The target was a DUF3263 domain-containing protein from Actinomycetes.

Target sequence: MLTDDERALLAFERQWWRYAASKEDAIRVQFDMNATRYYQKLNTLLDKPDAMAEDPALVRRLQRVADSRSRARHQRGKRV

Starting antibody Fv: VH: QVQLQESGPGLVKPSETLSLTCTVSGFSISDAAIHWVRQAPGKGLEWLGVITNNGKGYYNTPFTSRLTISVDTSKNQFSLKLSSVTAADTAVYYCARNRAMYFRHWGQGTLVTVSS VL: EIVLTQSPDFQSVTPKEKVTITCRASQSVEFALHWYQQKPDQSPKLLIKHASSLESGIPSRFSGSGSGTDFTLTINSLEAEDAATYYCQQFHLIFNTFGQGTKLEIK

This is the structural model for those sequences.
């Protein structure tokens, strides 16, 4: 089960672009954290099965961006 | 520990500029967003605006022409300036830090009275 | 702009009674609605976050419920110390608003 803070991250990812010209600014305002820490939390969340259950379409899109499968092909052959 | 402290003059004359400072500690000011909220005597809470790390302020609609929020990272200070004040701007002014869409930490508030 | 409307504006209640305060949003805020308690001459104090999550250190007699546009704060057995003004608050992508407040007095 996702925590309330984790659900807030997914909700933000669904709609931040409607209201903010800068995602980094919106992250600081919304979550009181810098972009580096935000993406660490987001990437951890995207690995949770409960995130996929909450919003599969969103999670799949975010995973594609985060994973960059072309980058994985250039690294030591490890599967993610 | 996270601490916020508002300071400024208690009395401001009509038509002048109200100027307040929020001094903070216990967190990195360069990564934080600080909100300003006010409360007129006997009235409810009113959100004024917020400033982000890159110095961009976001203001509640009624205040977009009069309100400036700024940051001085060398002094761990956030500032609020409200121009052209009237008696309607008499209020307790709070600075607050949000965490995940809610305000856990508030300053104690400072009363500003607009009077001749 | 999202407007939050609380009900009632004022209520006089007897200790041990169950008290219910409502907050209605003009458009959906999903679960991003928070409740604060404010006593005279004090800063607001966070009670409930994300509609239903009790803040650490807050007595279990406080609870919150709702989602979307309709939210409720409940005090299940009112104590004299619960005399205060209560505010709901939403935070919609940078901009946030407060309800107008509900003042509770103890009879």
């Amino acid at each position: 089960m996702l925590t309330d803070d984790e659900r807030a991250l997914l909700a933000f990812e669904r709609q931040w672009w409607r209201y903010a010209a800068s995602k980094e600014d919106a992250i600081r305002v919304q979550f009181d954290m810098n972009a580096t820490r935000y993406y660490q939390k987001l990437n951890t969340l995207l690995d949770k099965p409960d995130a996929m259950a909450e919003d599969p379409a969103l999670v799949r899109r975010l995973q594609r961006v985060a994973d960059s499968r072309s980058r994985a092909r250039h690294q030591r052959g490890k599967r993610v | 520990q996270v601490q916020l402290q508002e300071s400024g003059p208690g009395l401001v004359k009509p038509s002048e500029t109200l100027s307040l400072t929020c001094t903070v500690s216990g967190f990195s000011i360069s990564d934080a967003a600080i909100h300003w909220v006010r409360q007129a005597p006997g009235k409810g809470l009113e959100w004024l605006g917020v400033i982000t790390n890159n110095g961009k302020g976001y203001y509640n609609t009624p205040f977009t022409s009069r309100l400036t929020i700024s940051v001085d990272t060398s002094k761990n200070q956030f500032s609020l300036k409200l121009s052209s004040v009237t008696a309607a701007d008499t209020a307790v002014y709070y600075c607050a830090r949000n965490r995940a869409m809610y305000f856990r930490h508030w300053g104690q508030g400072t009363l500003v009275t607009v009077s001749s | 702009e999202i407007v939050l409307t609380q009900s009632p504006d004022f209520q006089s209640v007897t200790p041990k009674e169950k008290v219910t305060i409502t907050c209605r949003a003009s458009q959906s805020v999903e679960f991003a609605l928070h409740w604060y308690q404010q006593k005279p001459d004090q800063s607001p104090k966070l009670l409930i976050k994300h509609a239903s999550s009790l803040e650490s250190g807050i007595p279990s007699r406080f609870s919150g419920s709702g989602s979307g546009t309709d939210f409720t704060l409940t005090i299940n057995s009112l104590e004299a110390e619960d005399a205060a003004t209560y505010y709901c608050q939403q935070f919609h992508l940078i901009f946030n608003t407060f309800g107008q407040g509900t003042k509770l007095e103890i009879k």

All structures and effects on binding described here were inferred by computation, and none was observed in an experiment.

The first step combined H:V50→T and H:N54→L in CDR-H2 (H: and L: mark the antibody's heavy and light chains, each numbered sequentially; target residues have no prefix). H:V50 had rested against V29, while H:N54 had only grazed D25. The variant ranked about level with the starting design, which remained the baseline. Threonine, close to valine in shape, kept the V29 contact, and leucine settled against D25. Elsewhere, L:F91 and L:H92 gained backbone hydrogen bonds to Q30, but H:Y58 lost its hydrogen bond to D25 and L:F91 its packing with V29, so the changes may have offset one another.

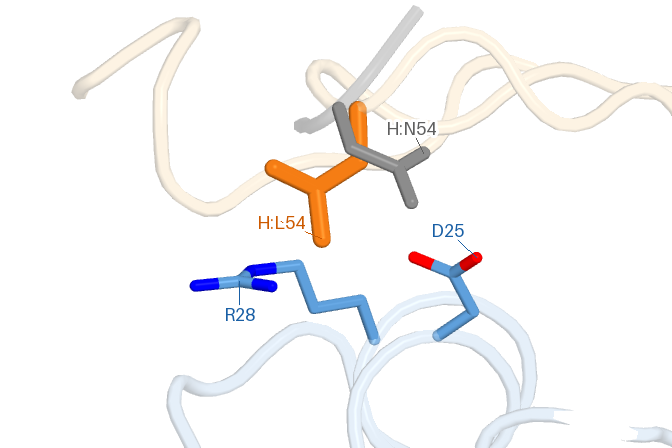
H:N54→L beside D25 and R28, with the old side chain in gray, the new one in orange and the target residues in blue. The close-ups each come from a single predicted structure, whose polar contacts are dashed; the text goes by what most predictions agree on, which may be fewer bonds.

Step 2 paired H:V50→L, at the V29 contact, with L:F31→R in CDR-L1, where the phenylalanine had lain against R7. Predicted binding was essentially unchanged, and neither mutation was kept. Leucine still reached V29, suggesting some latitude in size there. The arginine brought its positive charge close to that of R7, and H:N98 lost a hydrogen bond to the Q30 backbone, yet these apparent liabilities carried no clear net cost.

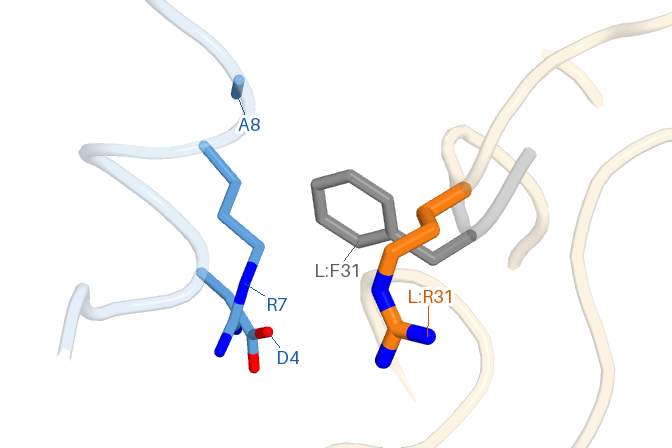
L:F31→R with the target's D4, R7 and A8.

Step 3 introduced H:H35→L in CDR-H1 and H:N98→L in CDR-H3. The histidine had made marginal contact with V29, and the asparagine had hydrogen-bonded to the backbone of V29 and Q30. The pair was computed to be unfavorable and was dropped. No reliable bound arrangement emerged, so new contacts could not be assigned. Two leucines may have fitted poorly against the polar backbone at the end of a target helix, but either mutation could have been responsible.

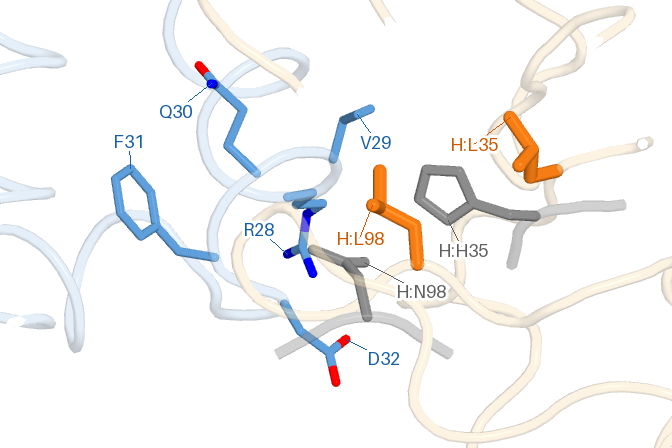
H:N98→L and H:H35→L with the target segment from R28 to D32.

Three mutations came together in step 4: H:N54→H, L:L93→F and L:I94→L. H:N54 had sat at the fringe of D25. In CDR-L3, L:L93 had packed against F12, W16 and Y19, and L:I94 against A26 and V29. The result was computed to be neutral, leaving the baseline in place. The histidine lay against R28 and hydrogen-bonded to it. The phenylalanine kept all three aromatic neighbors and added Q15 and Q30, including a backbone hydrogen bond to the latter, while L:L94 retained V29 but lost A26. The broader contacts did not translate into a better ranking, for reasons the model left unclear.

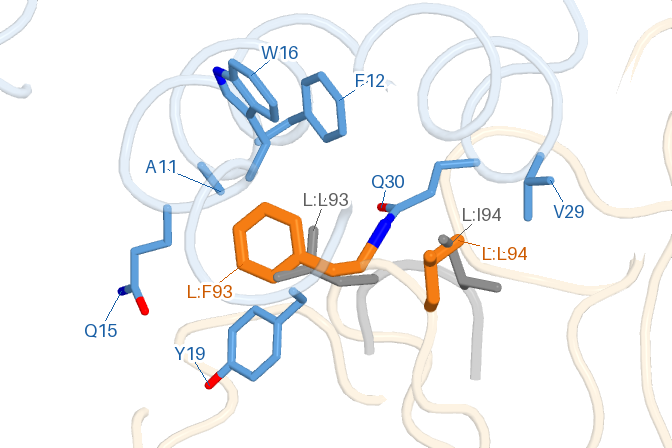
L:L93→F and L:I94→L among A11, F12, Q15, W16, Y19, V29 and Q30.

Step 5 made H:R97→K and H:N98→R in CDR-H3. H:R97 had formed a salt bridge with D32, next to the bonds from H:N98 to the backbone of V29 and Q30. This variant ranked worse and was set aside. Its complex could not be modelled with confidence. Extra positive charge near an aspartate was apparently not enough: lysine lacks arginine's flat, multi-donor tip, and an arginine at H:98 may have been too long for a site so near the target backbone.

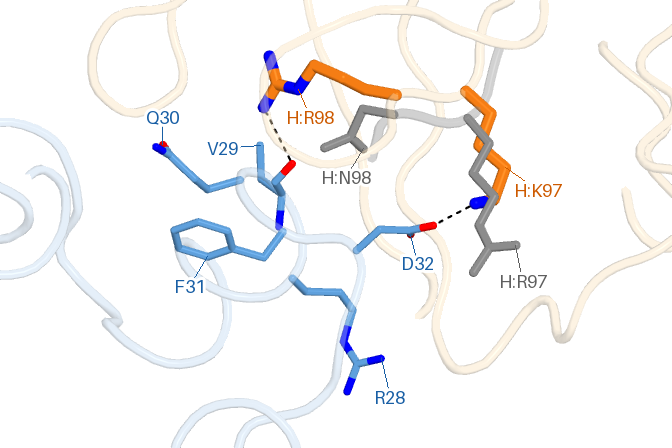
H:R97→K and H:N98→R alongside R28, V29, Q30, F31 and D32.

In step 6, H:Y58→N replaced a CDR-H2 tyrosine that had hydrogen-bonded to D25, and H:A100→N replaced a CDR-H3 alanine that had only brushed D5, Q30 and F31. There was no clear predicted gain or loss, and the baseline stood. H:N58 held no persistent contact, whereas H:N100 hydrogen-bonded to D5 and packed against D5 and F31. A contact gained in one loop may have paid for one lost in the other.

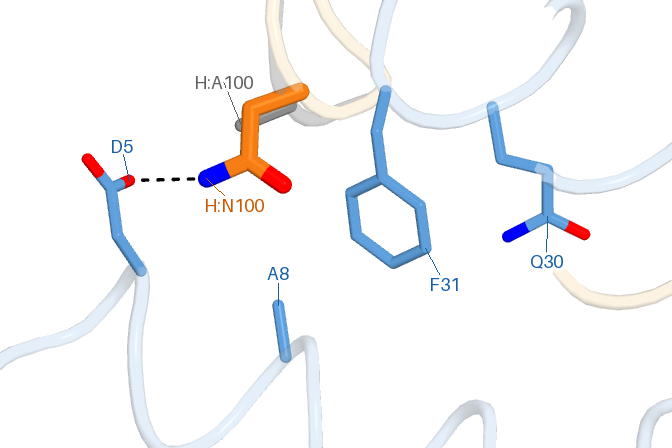
H:A100→N with D5, A8, Q30 and F31 of the target.

Step 7 joined H:R97→N, at the salt bridge with D32, to L:F31→D, at the packing contact with R7. The mutations were predicted to impair binding and were discarded. No trustworthy complex was obtained. Although an aspartate could in principle pair with R7, the short, neutral asparagine could not reproduce the bridge to D32. Both variants lacking H:R97 had now ranked worse, which suggested that it mattered, though each carried a second mutation.

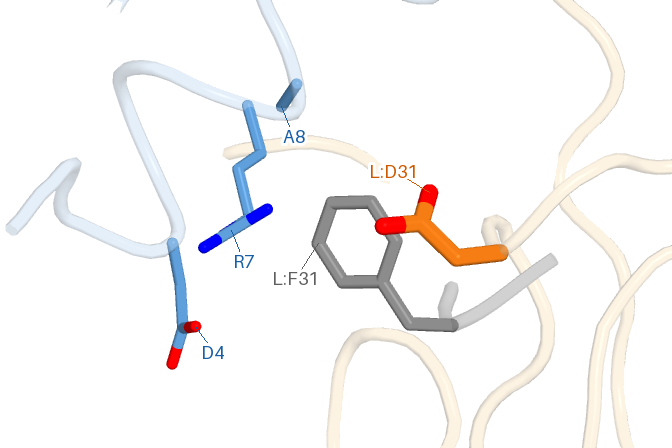
L:F31→D with the target's D4, R7 and A8.

Step 8 combined the framework mutation L:K49→I with L:F91→T in CDR-L3. The lysine had scarcely reached D4, while the phenylalanine had pressed against V29 and Q30. The outcome was a predicted loss, so the starting design remained the baseline. The variant's placement on the target was too uncertain to interpret. Exchanging a broad ring for a small threonine plausibly left a gap in the interface, although removing a positive charge near D4 could also have contributed.

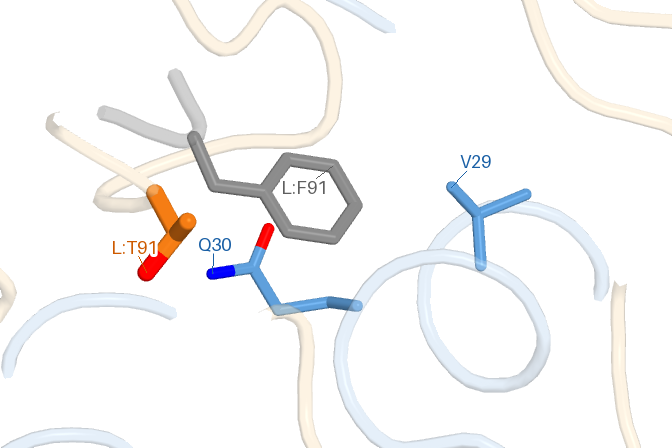
L:F91→T beside V29 and Q30.

In step 9 the mutations were H:A100→V and L:H92→L. The alanine had been in loose reach of D5, Q30 and F31, and the CDR-L3 histidine had leaned on Y19. The variant ranked better and became the baseline. Valine now packed against D5 and F31, while leucine lay against Q15 and made a backbone hydrogen bond to Q30. L:I94 gained a backbone bond to Q30 too, and H:K56 came up against D25. The larger side chain at H:100 probably filled spare room, but the adjustment of CDR-L3 could equally have accounted for the predicted gain.

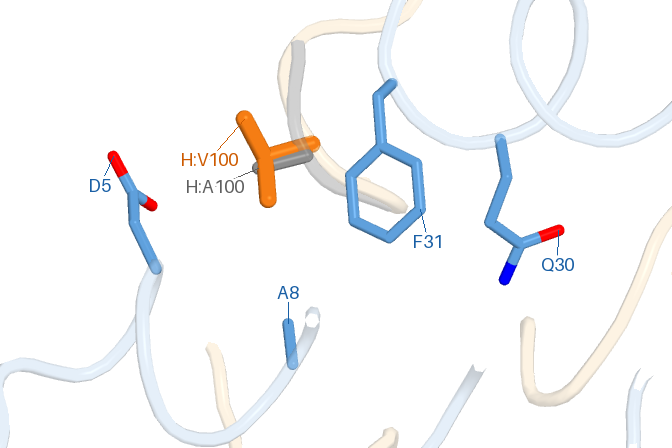
H:A100→V with D5, A8, Q30 and F31 of the target.

Step 10 added H:N54→T, L:F31→R and L:A32→V to that design. H:N54 had skimmed D25, L:F31 had packed against R7 and A8, and L:A32 had lacked any lasting contact. The set was computed to be favorable, and all three were carried forward. Their own contacts explained little: threonine grazed D25 and R28, valine grazed A11, and arginine again sat near the like-charged R7. L:L92 even lost its backbone bond to Q30. However, H:M101 gained packing with the target's F12 and F31, so the benefit may have been indirect, through better seating of this methionine. Since L:F31→R had also appeared in the neutral step 2, there was little reason to credit it alone.

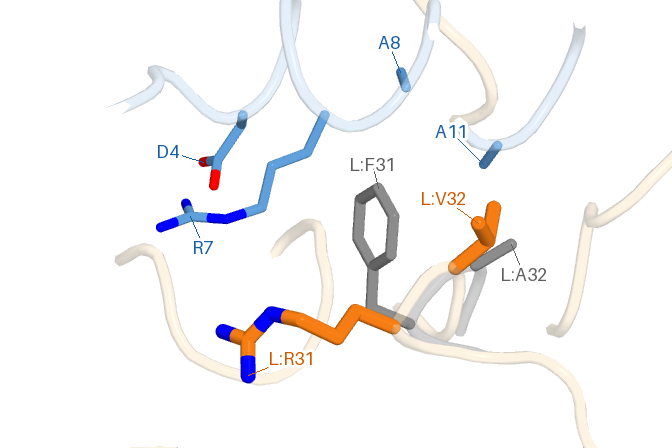
L:F31→R and L:A32→V near D4, R7, A8 and A11.

Step 11 placed a proline in each CDR3 loop, through H:N98→P and L:N96→P. H:N98 had bonded to the backbone of V29 and Q30, whereas L:N96 had no stable partner on the target. The pair was predicted to improve binding and entered the baseline. H:P98 packed against D32, and L:P96 still had no steady contact. H:H35 now rested on V29 and hydrogen-bonded to its backbone, and H:R97 added packing with D32, although H:Y58 lost contact with V29 and L:I94 its bond to Q30. The hydrogen bonds of H:N98 were thus dispensable in this setting. Compact, conformationally restricted prolines may have held the loops in a suitable shape and let H:H35 engage the backbone instead, an option missing in step 3, where that histidine had also been replaced.

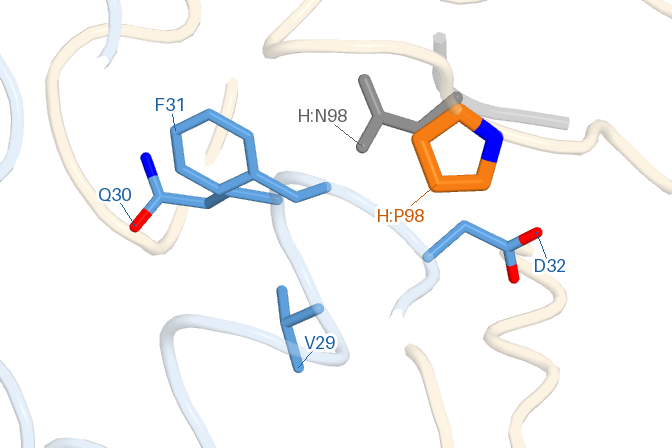
H:N98→P beside V29, Q30, F31 and D32.

Step 12 brought in H:D31→E in CDR-H1 and L:H50→P in CDR-L2. The aspartate had both hydrogen-bonded to N34 and packed against it, and the histidine had rested on D4. The variant ranked worse and was not retained. Glutamate kept the hydrogen bond without the packing, and proline still met D4. New contacts even appeared elsewhere, including a salt bridge from L:R31 to D4, so the contacts gave no clear explanation. Proline's backbone restriction may simply have suited CDR-L2 poorly.

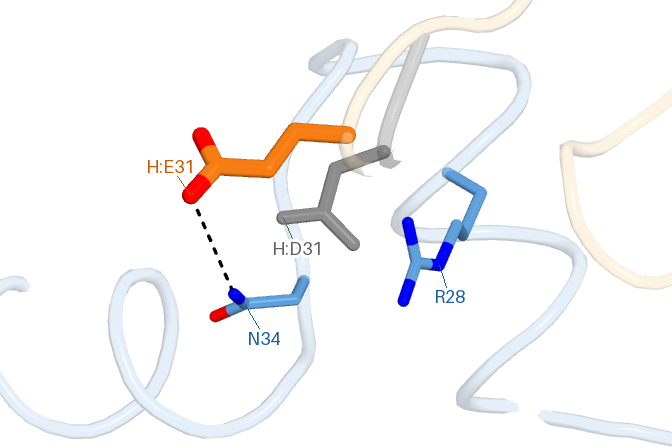
H:D31→E near R28 and N34.

Step 13 consisted of H:V100→I and L:S53→Y. The valine had fitted against D5 and F31, and the CDR-L2 serine had hydrogen-bonded to D4. A predicted loss followed, and the baseline was kept. Isoleucine had the same partners as valine, tyrosine lay against D4 without a hydrogen bond, and L:F91 slipped away from V29. An aromatic ring was probably a poorer partner for a carboxylate than a well-placed small hydroxyl, though crowding by the isoleucine could not be excluded.

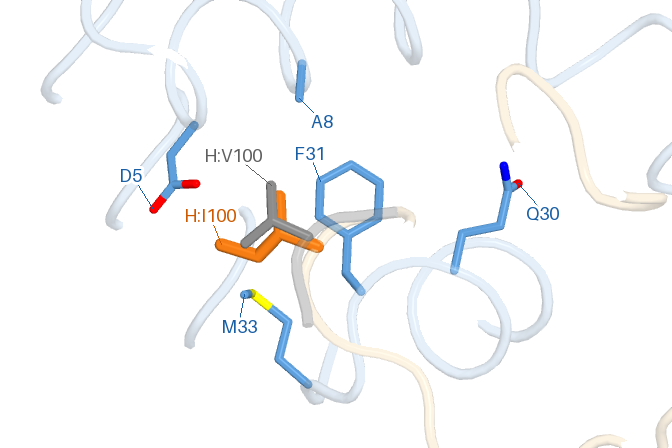
H:V100→I among D5, A8, Q30, F31 and M33.

In step 14, L:H50→N accompanied L:F91→N. The histidine had packed against D4, and the phenylalanine had covered V29 and Q30 while making a backbone hydrogen bond to Q30. These mutations were computed to be strongly unfavorable and were rejected. L:N50 hardly reached D4, and L:N91 kept the backbone bond but none of the packing. H:H35 also lost its packing with V29, although H:Y58 regained contact there. Together with step 8, this pointed to a need for a large nonpolar side chain at L:91, with the caveat that neither step changed that position alone.

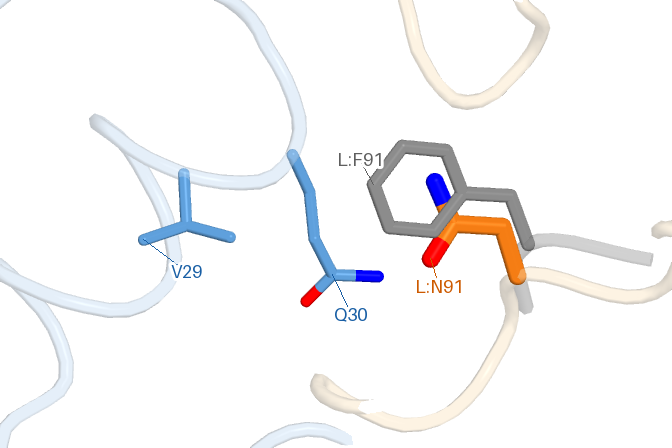
L:F91→N beside V29 and Q30.

Step 15 paired H:D31→E with L:L93→Q. The aspartate had packed and hydrogen-bonded with N34, and the leucine had rested on Y19 with a backbone hydrogen bond to Q30. The variant ranked about the same as the baseline and did not replace it. Glutamate made only glancing contact with R28, D32 and N34, while glutamine preserved both interactions of the leucine. Both positions seemed tolerant, which made L:H50→P the likelier cause of the predicted loss in step 12.

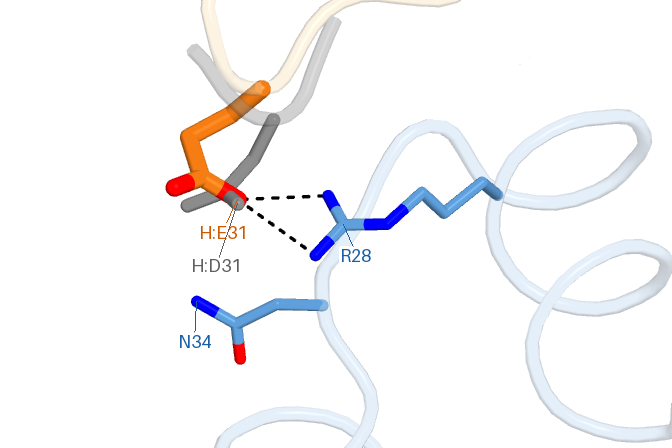
H:D31→E with the target's R28 and N34.

The best design overall was the one reached in step 11. It carried H:N54→T, H:N98→P, H:A100→V, L:F31→R, L:A32→V, L:H92→L and L:N96→P, ranked far better than the start, and had a confidently predicted interface.

Final design: VH: QVQLQESGPGLVKPSETLSLTCTVSGFSISDAAIHWVRQAPGKGLEWLGVITNTGKGYYNTPFTSRLTISVDTSKNQFSLKLSSVTAADTAVYYCARPRVMYFRHWGQGTLVTVSS VL: EIVLTQSPDFQSVTPKEKVTITCRASQSVERVLHWYQQKPDQSPKLLIKHASSLESGIPSRFSGSGSGTDFTLTINSLEAEDAATYYCQQFLLIFPTFGQGTKLEIK

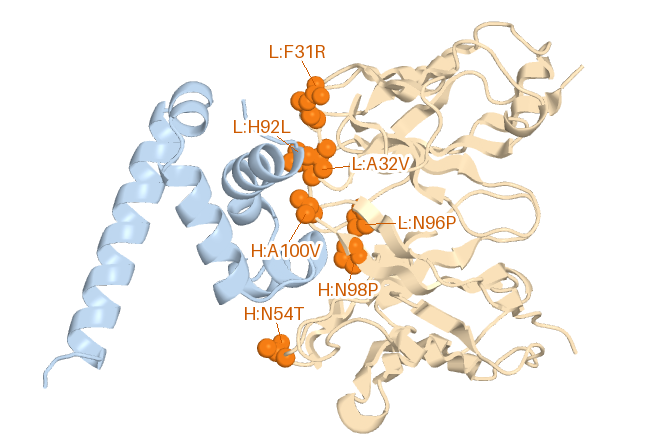
The whole final complex, with the target in pale blue, the antibody in pale orange and the side chains that differ from the start as orange spheres.

Taken together, the predictions favored a binder that enclosed the helix end at V29, Q30 and F31 with nonpolar side chains while hydrogen-bonding to its backbone. A large ring at L:91 covered V29 and Q30, and H:V50, L:I94 and H:H35 also gathered around V29. A flexible methionine at H:101 reached A8, F12, Q30 and F31 and bonded backbone to backbone with Q30. Medium-sized aliphatic residues extended this core: H:V100 toward D5 and F31, L:L92 toward A11 and Q15, and L:L93 toward Y19. Prolines at H:98 and L:96 were favored as a pair.

Around the core, the preferred design matched the target's polar groups. Arginines at H:97 and H:99 paired with D32, L:E30 paired with R14, H:Y58 and H:N53 hydrogen-bonded to D25 and R28 respectively, and L:H50 and the small hydroxyl of L:S53 met D4. H:31, H:50, H:54 and L:93 appeared to accept some variation. Although every mutation was tested in company, the predictions argued against small polar residues at L:91, against replacing H:R97, against leucine at H:35 or leucine or arginine at H:98, and against disturbing the CDR-L2 residues that faced D4.